The target was a cysteine desulfurase from Fructobacillus, possibly a single domain of it: MAFSKTVTVPKDGTYQIDPQIKKFTLLDLGFMTNNAGAYVLQRPLQPDLPIDQSIKLKIVFKADLSAFKLDVVSAAGIGPVDIFDRADKADVVELYHYYLQELEERQVIKKQS

The starting binder was an antibody Fv: VH: QVQLQESGPGLVKPSETLSLTCTVSGFSVSDYLLHWVRQAPGKGLEWLGVIGNDDYIIYNTPFTSRLTISVDTSKNQFSLKLSSVTAADTAVYYCARGDHGTLEHWGQGTLVTVSS VL: EIVLTQSPDFQSVTPKEKVTITCRASQSHGRSLHWYQQKPDQSPKLLIKHASQSASGIPSRFSGSGSGTDFTLTINSLEAEDAATYYCQQSRSLPYTFGQGTKLEIK

The two are predicted to dock like this:
Amino acid sequence: MAFSKTVTVPKDGTYQIDPQIKKFTLLDLGFMTNNAGAYVLQRPLQPDLPIDQSIKLKIVFKADLSAFKLDVVSAAGIGPVDIFDRADKADVVELYHYYLQELEERQVIKKQS
Amino acid sequence: QVQLQESGPGLVKPSETLSLTCTVSGFSVSDYLLHWVRQAPGKGLEWLGVIGNDDYIIYNTPFTSRLTISVDTSKNQFSLKLSSVTAADTAVYYCARGDHGTLEHWGQGTLVTVSS
Amino acid sequence: EIVLTQSPDFQSVTPKEKVTITCRASQSHGRSLHWYQQKPDQSPKLLIKHASQSASGIPSRFSGSGSGTDFTLTINSLEAEDAATYYCQQSRSLPYTFGQGTKLEIK
């Protein structure tokens, strides 16, 4: 998994870093910094399961905000997980888009058309 | 469970420095963005600034030359210092915890009066 | 910075009536608008977050709507304890800004 300025999610679309991204906004949205100073967010997509058993939306920004990763990962943190071809896809995809819509609204990412 | 409490002198002389401490419990100061907001008597709310850690601090523009916000993780506290105060700085001062754009948890507030 | 203008500044209301308070933003900012209630000698209390989502423990008579520049807080069937000053707040950009407040009194 490589950092990039854009990320294409199969069966969804392509996302880019919003030019107005700010560190304040990442921290306000619950991103945590790791030892490299990268901003890491993980959000469970199956809220009826314990968090350690849920698949997760995982987003990582470089410390300088120049590049990011966006992926759905298993409970063990291994991706990518295809959420668009699951029996529970309606609920999982809805929550996935809800989290991404918040990031778009807060000028963190943009979805390309 | 989550609690924030402001403390400091209630009276400060003009031209001196206003100094307040917010003591928190139920969470670590290192895990959240922490804000200061004030309210002059009979007036509205005015946002002063935010701190996440020593490297990340933003002040409201009118206060950039006078305001210092700092955090002490060992005491689970964060602080406000406002220098060169005048009567216009008389207000109730609140500390608050930020989350997703909201200020959901507030201290009870402390009145600071600037008077000779 | 984003300026928020509330309307009305003051309203005297009768219990059980519907009350509407508006907040107009100087710039379009999606749903990054929140509402607070402040009773005399108390700290503000979050009511509505992200334009329309109720905060934890808030009575269902409080609701919010709007997006972009025009936002509304509605109190359906006002109760006496709802006498307070109400503030909108935007979080689209720093500095955070608040509306000037709307004071509700009970007749």

Binder residues are marked VH or VL, and residues without a prefix belong to the target. Numbering runs sequentially along each chain and follows no antibody scheme. All structures and binding effects were predicted by computation, with nothing measured in the lab.

The site lay mainly on two helical stretches. On the first, F24 was surrounded by VH L33, VH V50, VH Y56, VL L94 and VL Y96, while D28 took hydrogen bonds from the backbone of VH H100 and VH G101. On the second, Y98 hydrogen-bonded to VL Q53 and E105 to VL R31 and VL R92, the latter also reaching Q107 in the adjoining loop. Each mutant was made from the best design so far, called the template, and compared with it.

VL L94W+Y96I was predicted to bind far worse than the starting design. Both CDR-L3 residues had rested against F24, and the mutant could not be placed reliably on the target. Enlarging one side chain while shrinking the other may have spoiled the fit around the phenyl ring, though neither mutation was tested alone.

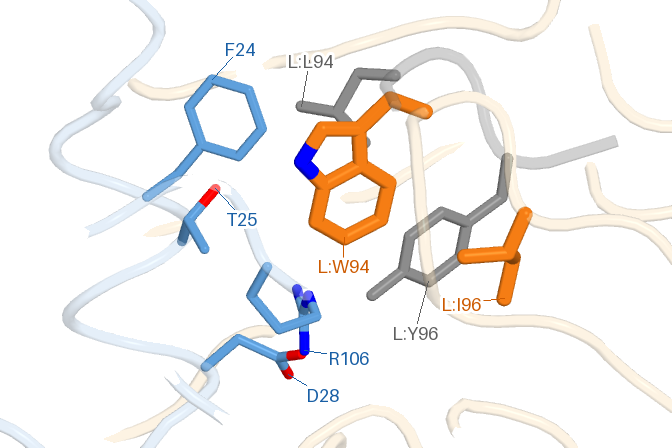
VL L94W+Y96I beside target F24, T25, D28 and R106, with old side chains in gray, new ones in orange and target residues in blue. The close-ups each come from a single predicted structure, whose polar contacts are dashed; some don't hold up in repeat predictions, and the text doesn't count them.

VL R31T was also predicted to bind far worse. This CDR-L1 arginine had lain against E105 and hydrogen-bonded to it through its own backbone. With threonine, no dependable binding arrangement emerged. A short, branched, neutral residue probably could not replace a long, positive one beside a glutamate.

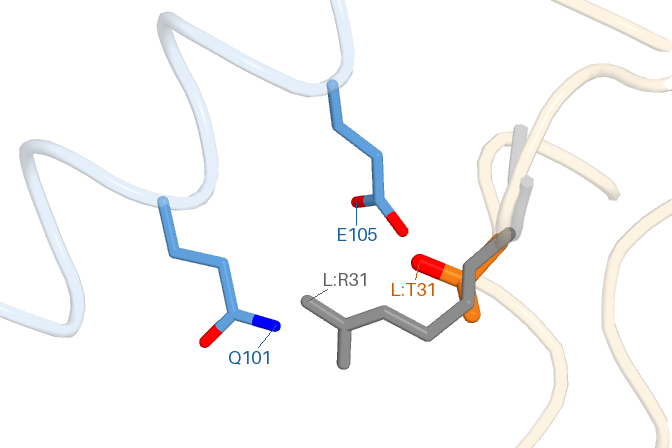
VL R31T, overlaid on the template's pose, with target Q101 and E105.

VH N53R was predicted to bind better and became the template. The CDR-H2 asparagine had made no consistent contact, whereas arginine hydrogen-bonded to the backbone of F31 and lay against M32. Its length apparently brought a hydrogen-bond donor within reach of the loop beyond the first helix. Elsewhere, VL S32 gained hydrogen bonds to E105, and VL Q53 lost its bond to Y98.

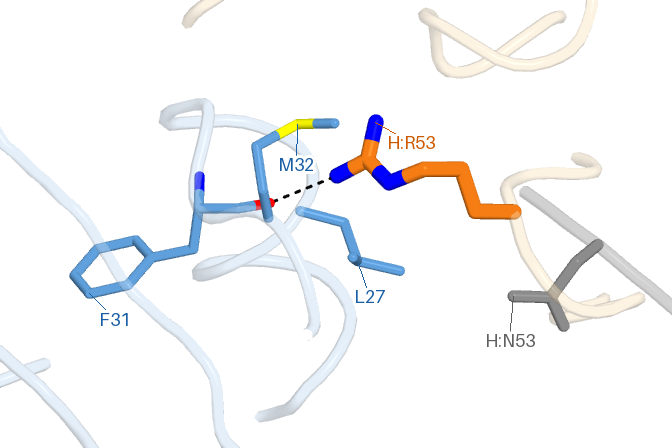
VH N53R with target L27, F31 and M32.

For VH Y56A, the prediction was worse binding. The CDR-H2 tyrosine had covered K23, F24 and L27 and hydrogen-bonded to the F24 backbone, while alanine touched only F24. VH R53 also left M32, and VL S32 left E105. New contacts from VH I58, VH H100 and VL Q53 did not compensate. A methyl group likely offered too little surface for this hydrophobic patch.

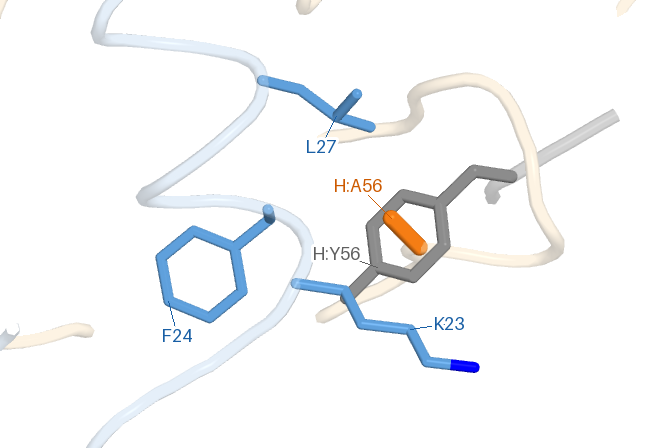
VH Y56A with target K23, F24 and L27.

VH R53G was predicted to bind far worse. The arginine's contacts with F31 and M32 disappeared, glycine only grazed F24, and the Fv sat differently on the target. Since the original asparagine had managed without a consistent contact, glycine may have done additional harm by making CDR-H2 more flexible.

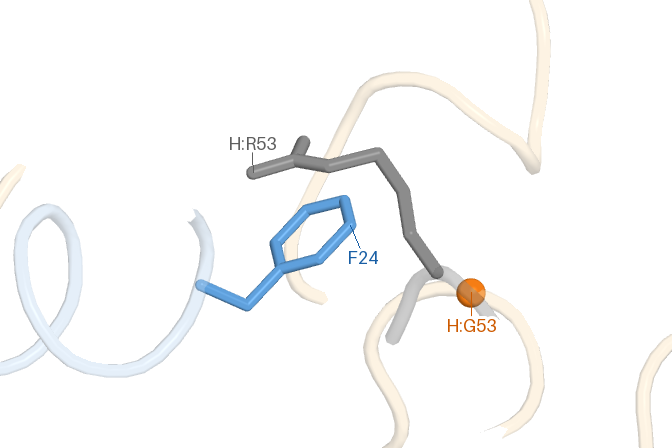
VH R53G near target F24, with the template overlaid on the mutant's pose.

With VL R92Q, the Fv was predicted to bind worse. Glutamine at this CDR-L3 position kept a hydrogen bond to Q107 but gave up the packing against it and the bond to the E105 backbone. VL R31 and VL S32 lost their hydrogen bonds to E105 too, suggesting that the arginine helped seat neighbouring CDR-L1.

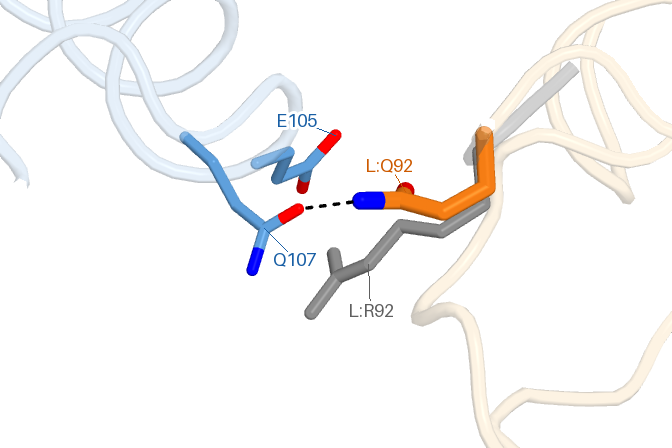
VL R92Q with target E105 and Q107.

VL R92T, at the same position, was predicted to bind far worse. The same bonds to E105 were lost, and threonine made only glancing contact with Q107. The order of arginine, glutamine and threonine was consistent with a need for reach, as each shorter side chain kept less of the interaction.

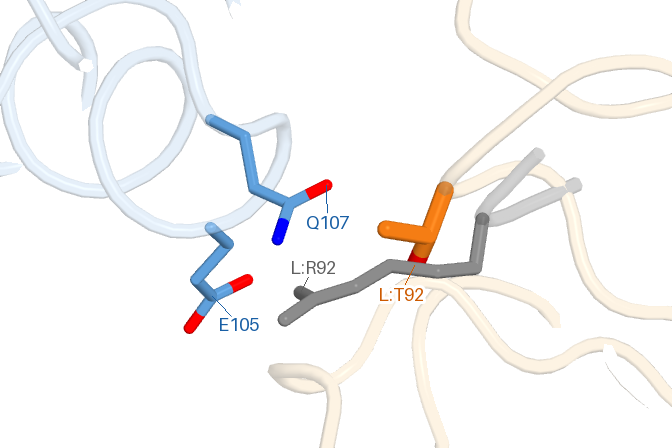
VL R92T with target E105 and Q107.

VH L33R gave far worse predicted binding. The CDR-H1 leucine had nestled against F24, L27 and D28, and the mutant had no trustworthy docked position. Arginine might look like a partner for D28, but it probably put a bulky charged group where compact nonpolar packing was needed.

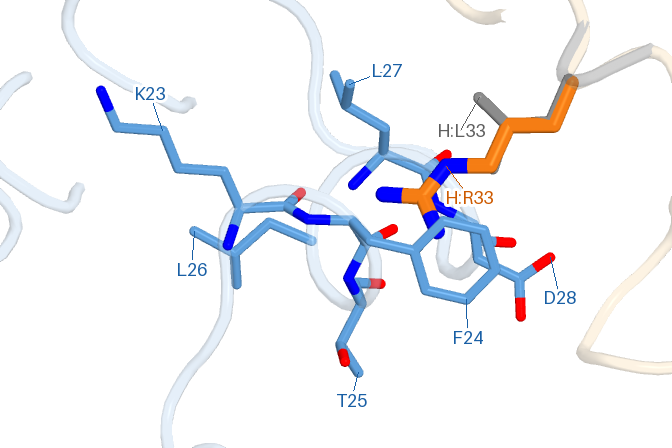
VH L33R, overlaid on the template's pose, with target residues K23 through D28.

VH G101S was predicted to bind far worse. The backbone of this CDR-H3 glycine had hydrogen-bonded to D28, and with serine the complex could not be modelled with confidence. Glycine allows close approaches and backbone angles that other residues disfavor, and either could have mattered here.

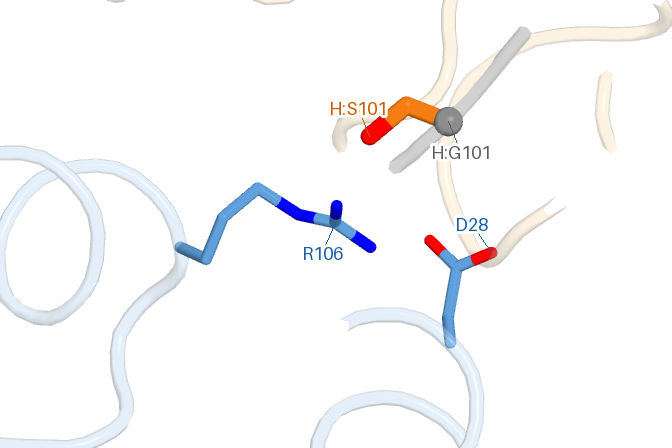
VH G101S, overlaid on the template's pose, with target D28 and R106.

The VH L33Y mutant was predicted to bind far worse. The leucine's fit against F24, L27 and D28 again gave way to an uncertain placement. Tyrosine is uncharged, so taken with the arginine result it suggested a limit on size or shape at this position.

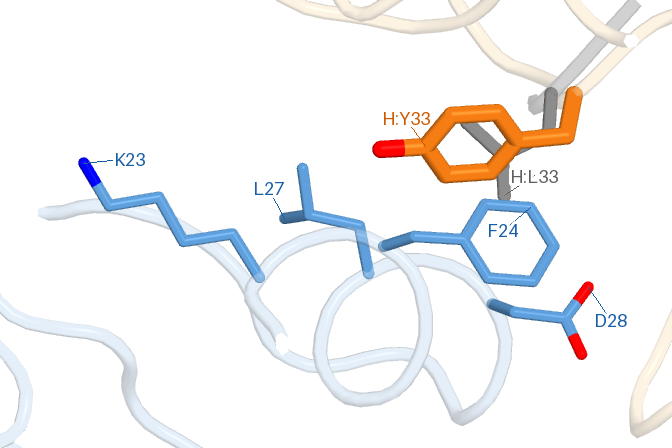
VH L33Y with target K23, F24, L27 and D28.

VH Y56L was predicted to bind better and joined VH N53R in the template. Leucine kept only the tyrosine's packing on F24, but VH H35 and VH I58 now met that ring as well. VL R31 formed a salt bridge with E105 as VL S32 lost its bonds there. The tyrosine's hydrogen bond thus appeared dispensable. Unlike alanine, leucine presumably retained enough hydrophobic bulk while letting its neighbours close around F24.

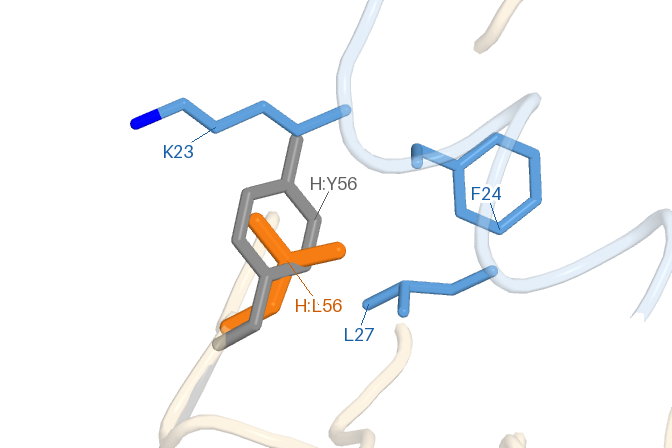
VH Y56L with target K23, F24 and L27.

VH H35Y + VL S91G was predicted to bind better, and both mutations were carried forward. The tyrosine in CDR-H1 lay against F24, as histidine had. In CDR-L3, serine had only brushed R106, whereas glycine hydrogen-bonded to it through the backbone. VL R92 traded its bond to the E105 backbone for packing on R106 and a bond to it from its own backbone, and VL Y96 gained a hydrogen bond to D28. Removing the serine side chain may have let the loop settle closer, and tyrosine may have filled the F24 pocket more fully, but their contributions could not be separated.

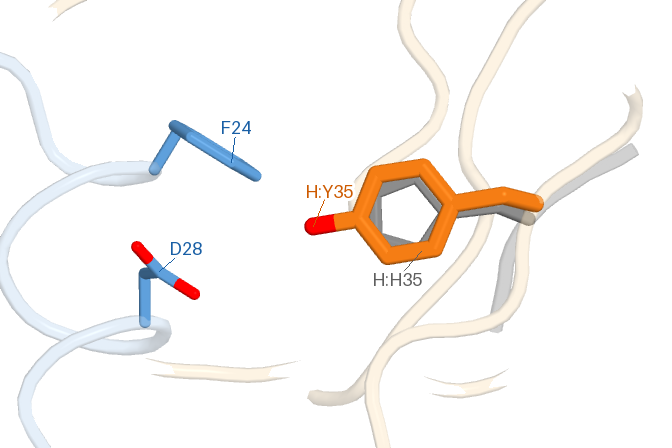
VH H35Y with target F24 and D28.

Against this template, VH R53H was predicted to bind far worse. The arginine had by now been hydrogen-bonding to the backbones of both L27 and F31, and histidine preserved only its packing on L27. VH Y35 and VH V50 came off F24 and VL R31 stopped packing on E105, although VH L56 picked up K23. Histidine was probably too short to reach the same backbone groups.

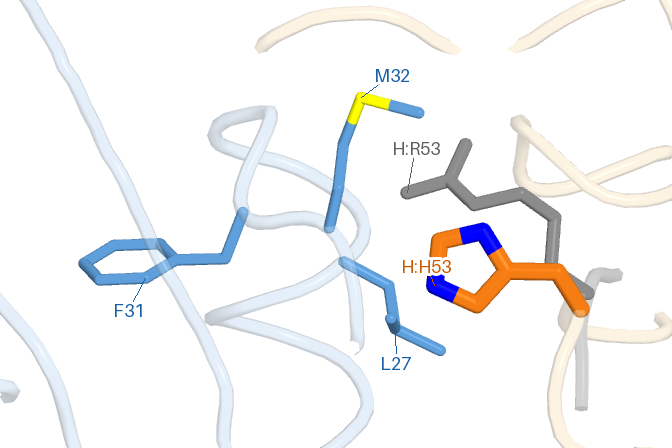
VH R53H with target L27, F31 and M32.

Far worse binding was also predicted for VL R31K+R92Y. VL R31 had hydrogen-bonded to Q101 and formed a closely packed salt bridge with E105, yet lysine scarcely reached E105 despite carrying the same charge. The tyrosine packed against Q107 and hydrogen-bonded to it but lacked the contacts VL R92 had made with R106. Arginine's broad guanidinium group may have mattered beyond its charge, though either mutation could have caused the drop.

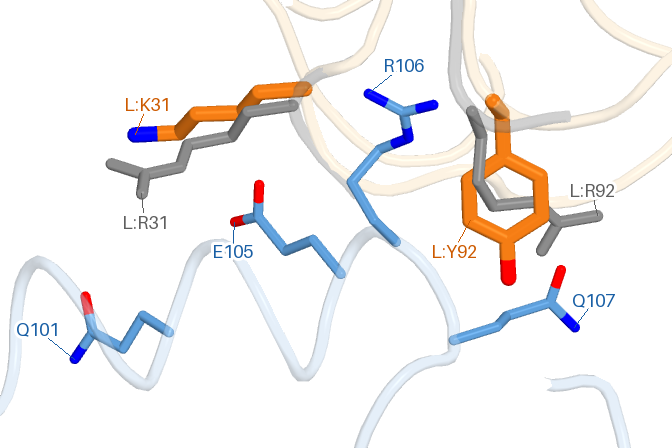
VL R31K+R92Y with target Q101, E105, R106 and Q107.

VH G101T was predicted to bind far worse. Where the glycine backbone had bonded to D28, threonine left no reliable model of the complex. This echoed the serine result and supported the idea that the loop tolerated little or no side chain here.

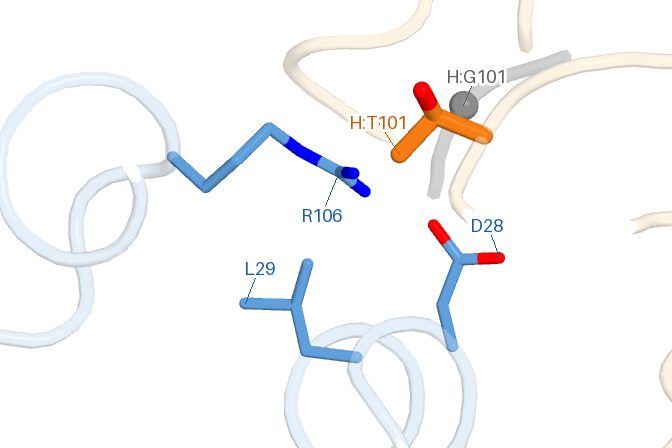
VH G101T, overlaid on the template's pose, with target D28, L29 and R106.

The pair VH Y35Q + VL R92P was predicted to bind far worse. Glutamine lost the tyrosine's contact with F24. Proline still touched R106 but lost the backbone hydrogen bond to it and the packing on Q107. The Fv shifted, bringing VH D31 onto M32, moving VH R53 from L27 to T33 and taking VH V50 off F24. A more polar F24 pocket and proline's constraint on the CDR-L3 backbone were both plausible causes.

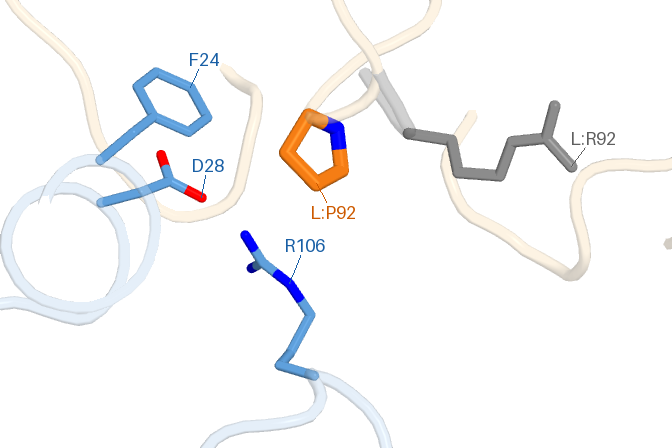
VL R92P near target F24, D28 and R106, with the template overlaid on the mutant's pose.

For VH G98A+H100F, predicted binding was far worse. In the template, VH G98 had only skimmed D28, while VH H100 bonded to D28 through its backbone and leaned on L29. The mutant found no well-defined position on the target. Phenylalanine could in principle make the same backbone bonds, so added bulk at either position may have distorted CDR-H3.

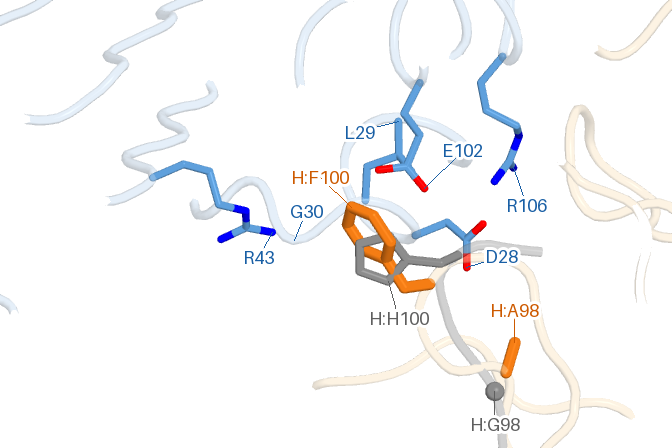
VH G98A+H100F, overlaid on the template's pose, with target D28, L29, G30, R43, E102 and R106.

VH D54N was predicted to bind about as well as the template and was not kept. The CDR-H2 aspartate had made marginal contact with L27 and T33. Asparagine did likewise and also brushed Y39, while VH R53 regained its packing on M32. The negative charge seemed to matter little at this edge of the interface.

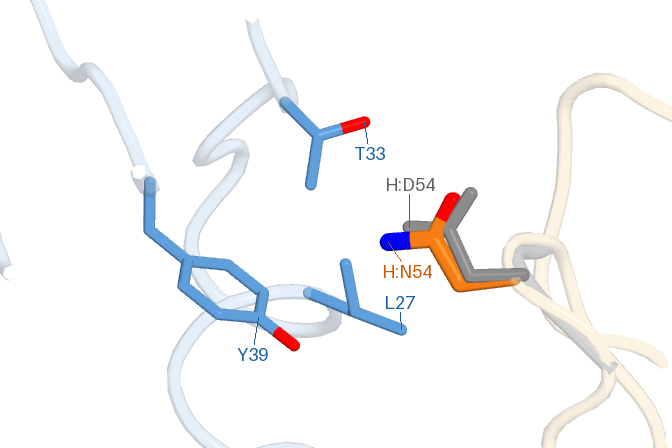
VH D54N with target L27, T33 and Y39.

The best design overall carried VH H35Y+N53R+Y56L and VL S91G, and it was predicted to bind far better than the start, with a confidently modelled interface. Its sequence was: VH: QVQLQESGPGLVKPSETLSLTCTVSGFSVSDYLLYWVRQAPGKGLEWLGVIGRDDLIIYNTPFTSRLTISVDTSKNQFSLKLSSVTAADTAVYYCARGDHGTLEHWGQGTLVTVSS VL: EIVLTQSPDFQSVTPKEKVTITCRASQSHGRSLHWYQQKPDQSPKLLIKHASQSASGIPSRFSGSGSGTDFTLTINSLEAEDAATYYCQQGRSLPYTFGQGTKLEIK

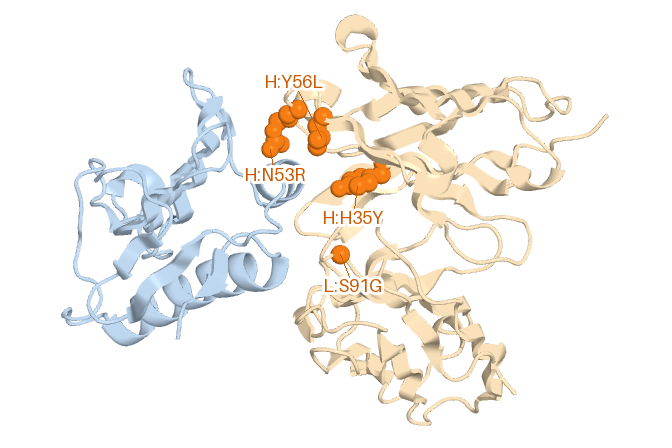
The whole final complex, with the target in pale blue, the binder in pale orange and the side chains that differ from the start as orange spheres.

Taken together, the predictions favored a snug hydrophobic pocket for F24, built from VH L33, VH Y35, VH V50, VH L56, VH I58, VL L94 and VL Y96. Medium-sized aliphatic side chains suited the positions that also met L27: leucine ranked above arginine and tyrosine at VH 33, and above tyrosine and alanine at VH 56. Beside the pocket, they favored close backbone contacts, with VH H100 and VH G101 holding D28, and VL G91, tested only alongside VH Y35, meeting R106. Around these they favored arginines, at VH 53 for the L27 and F31 backbones, at VL 31 for Q101 and E105, and at VL 92 for R106 and Q107. The changes to avoid, by these predictions, were crowding or hollowing out the F24 pocket, adding a side chain at VH 101, and replacing those arginines with shorter residues.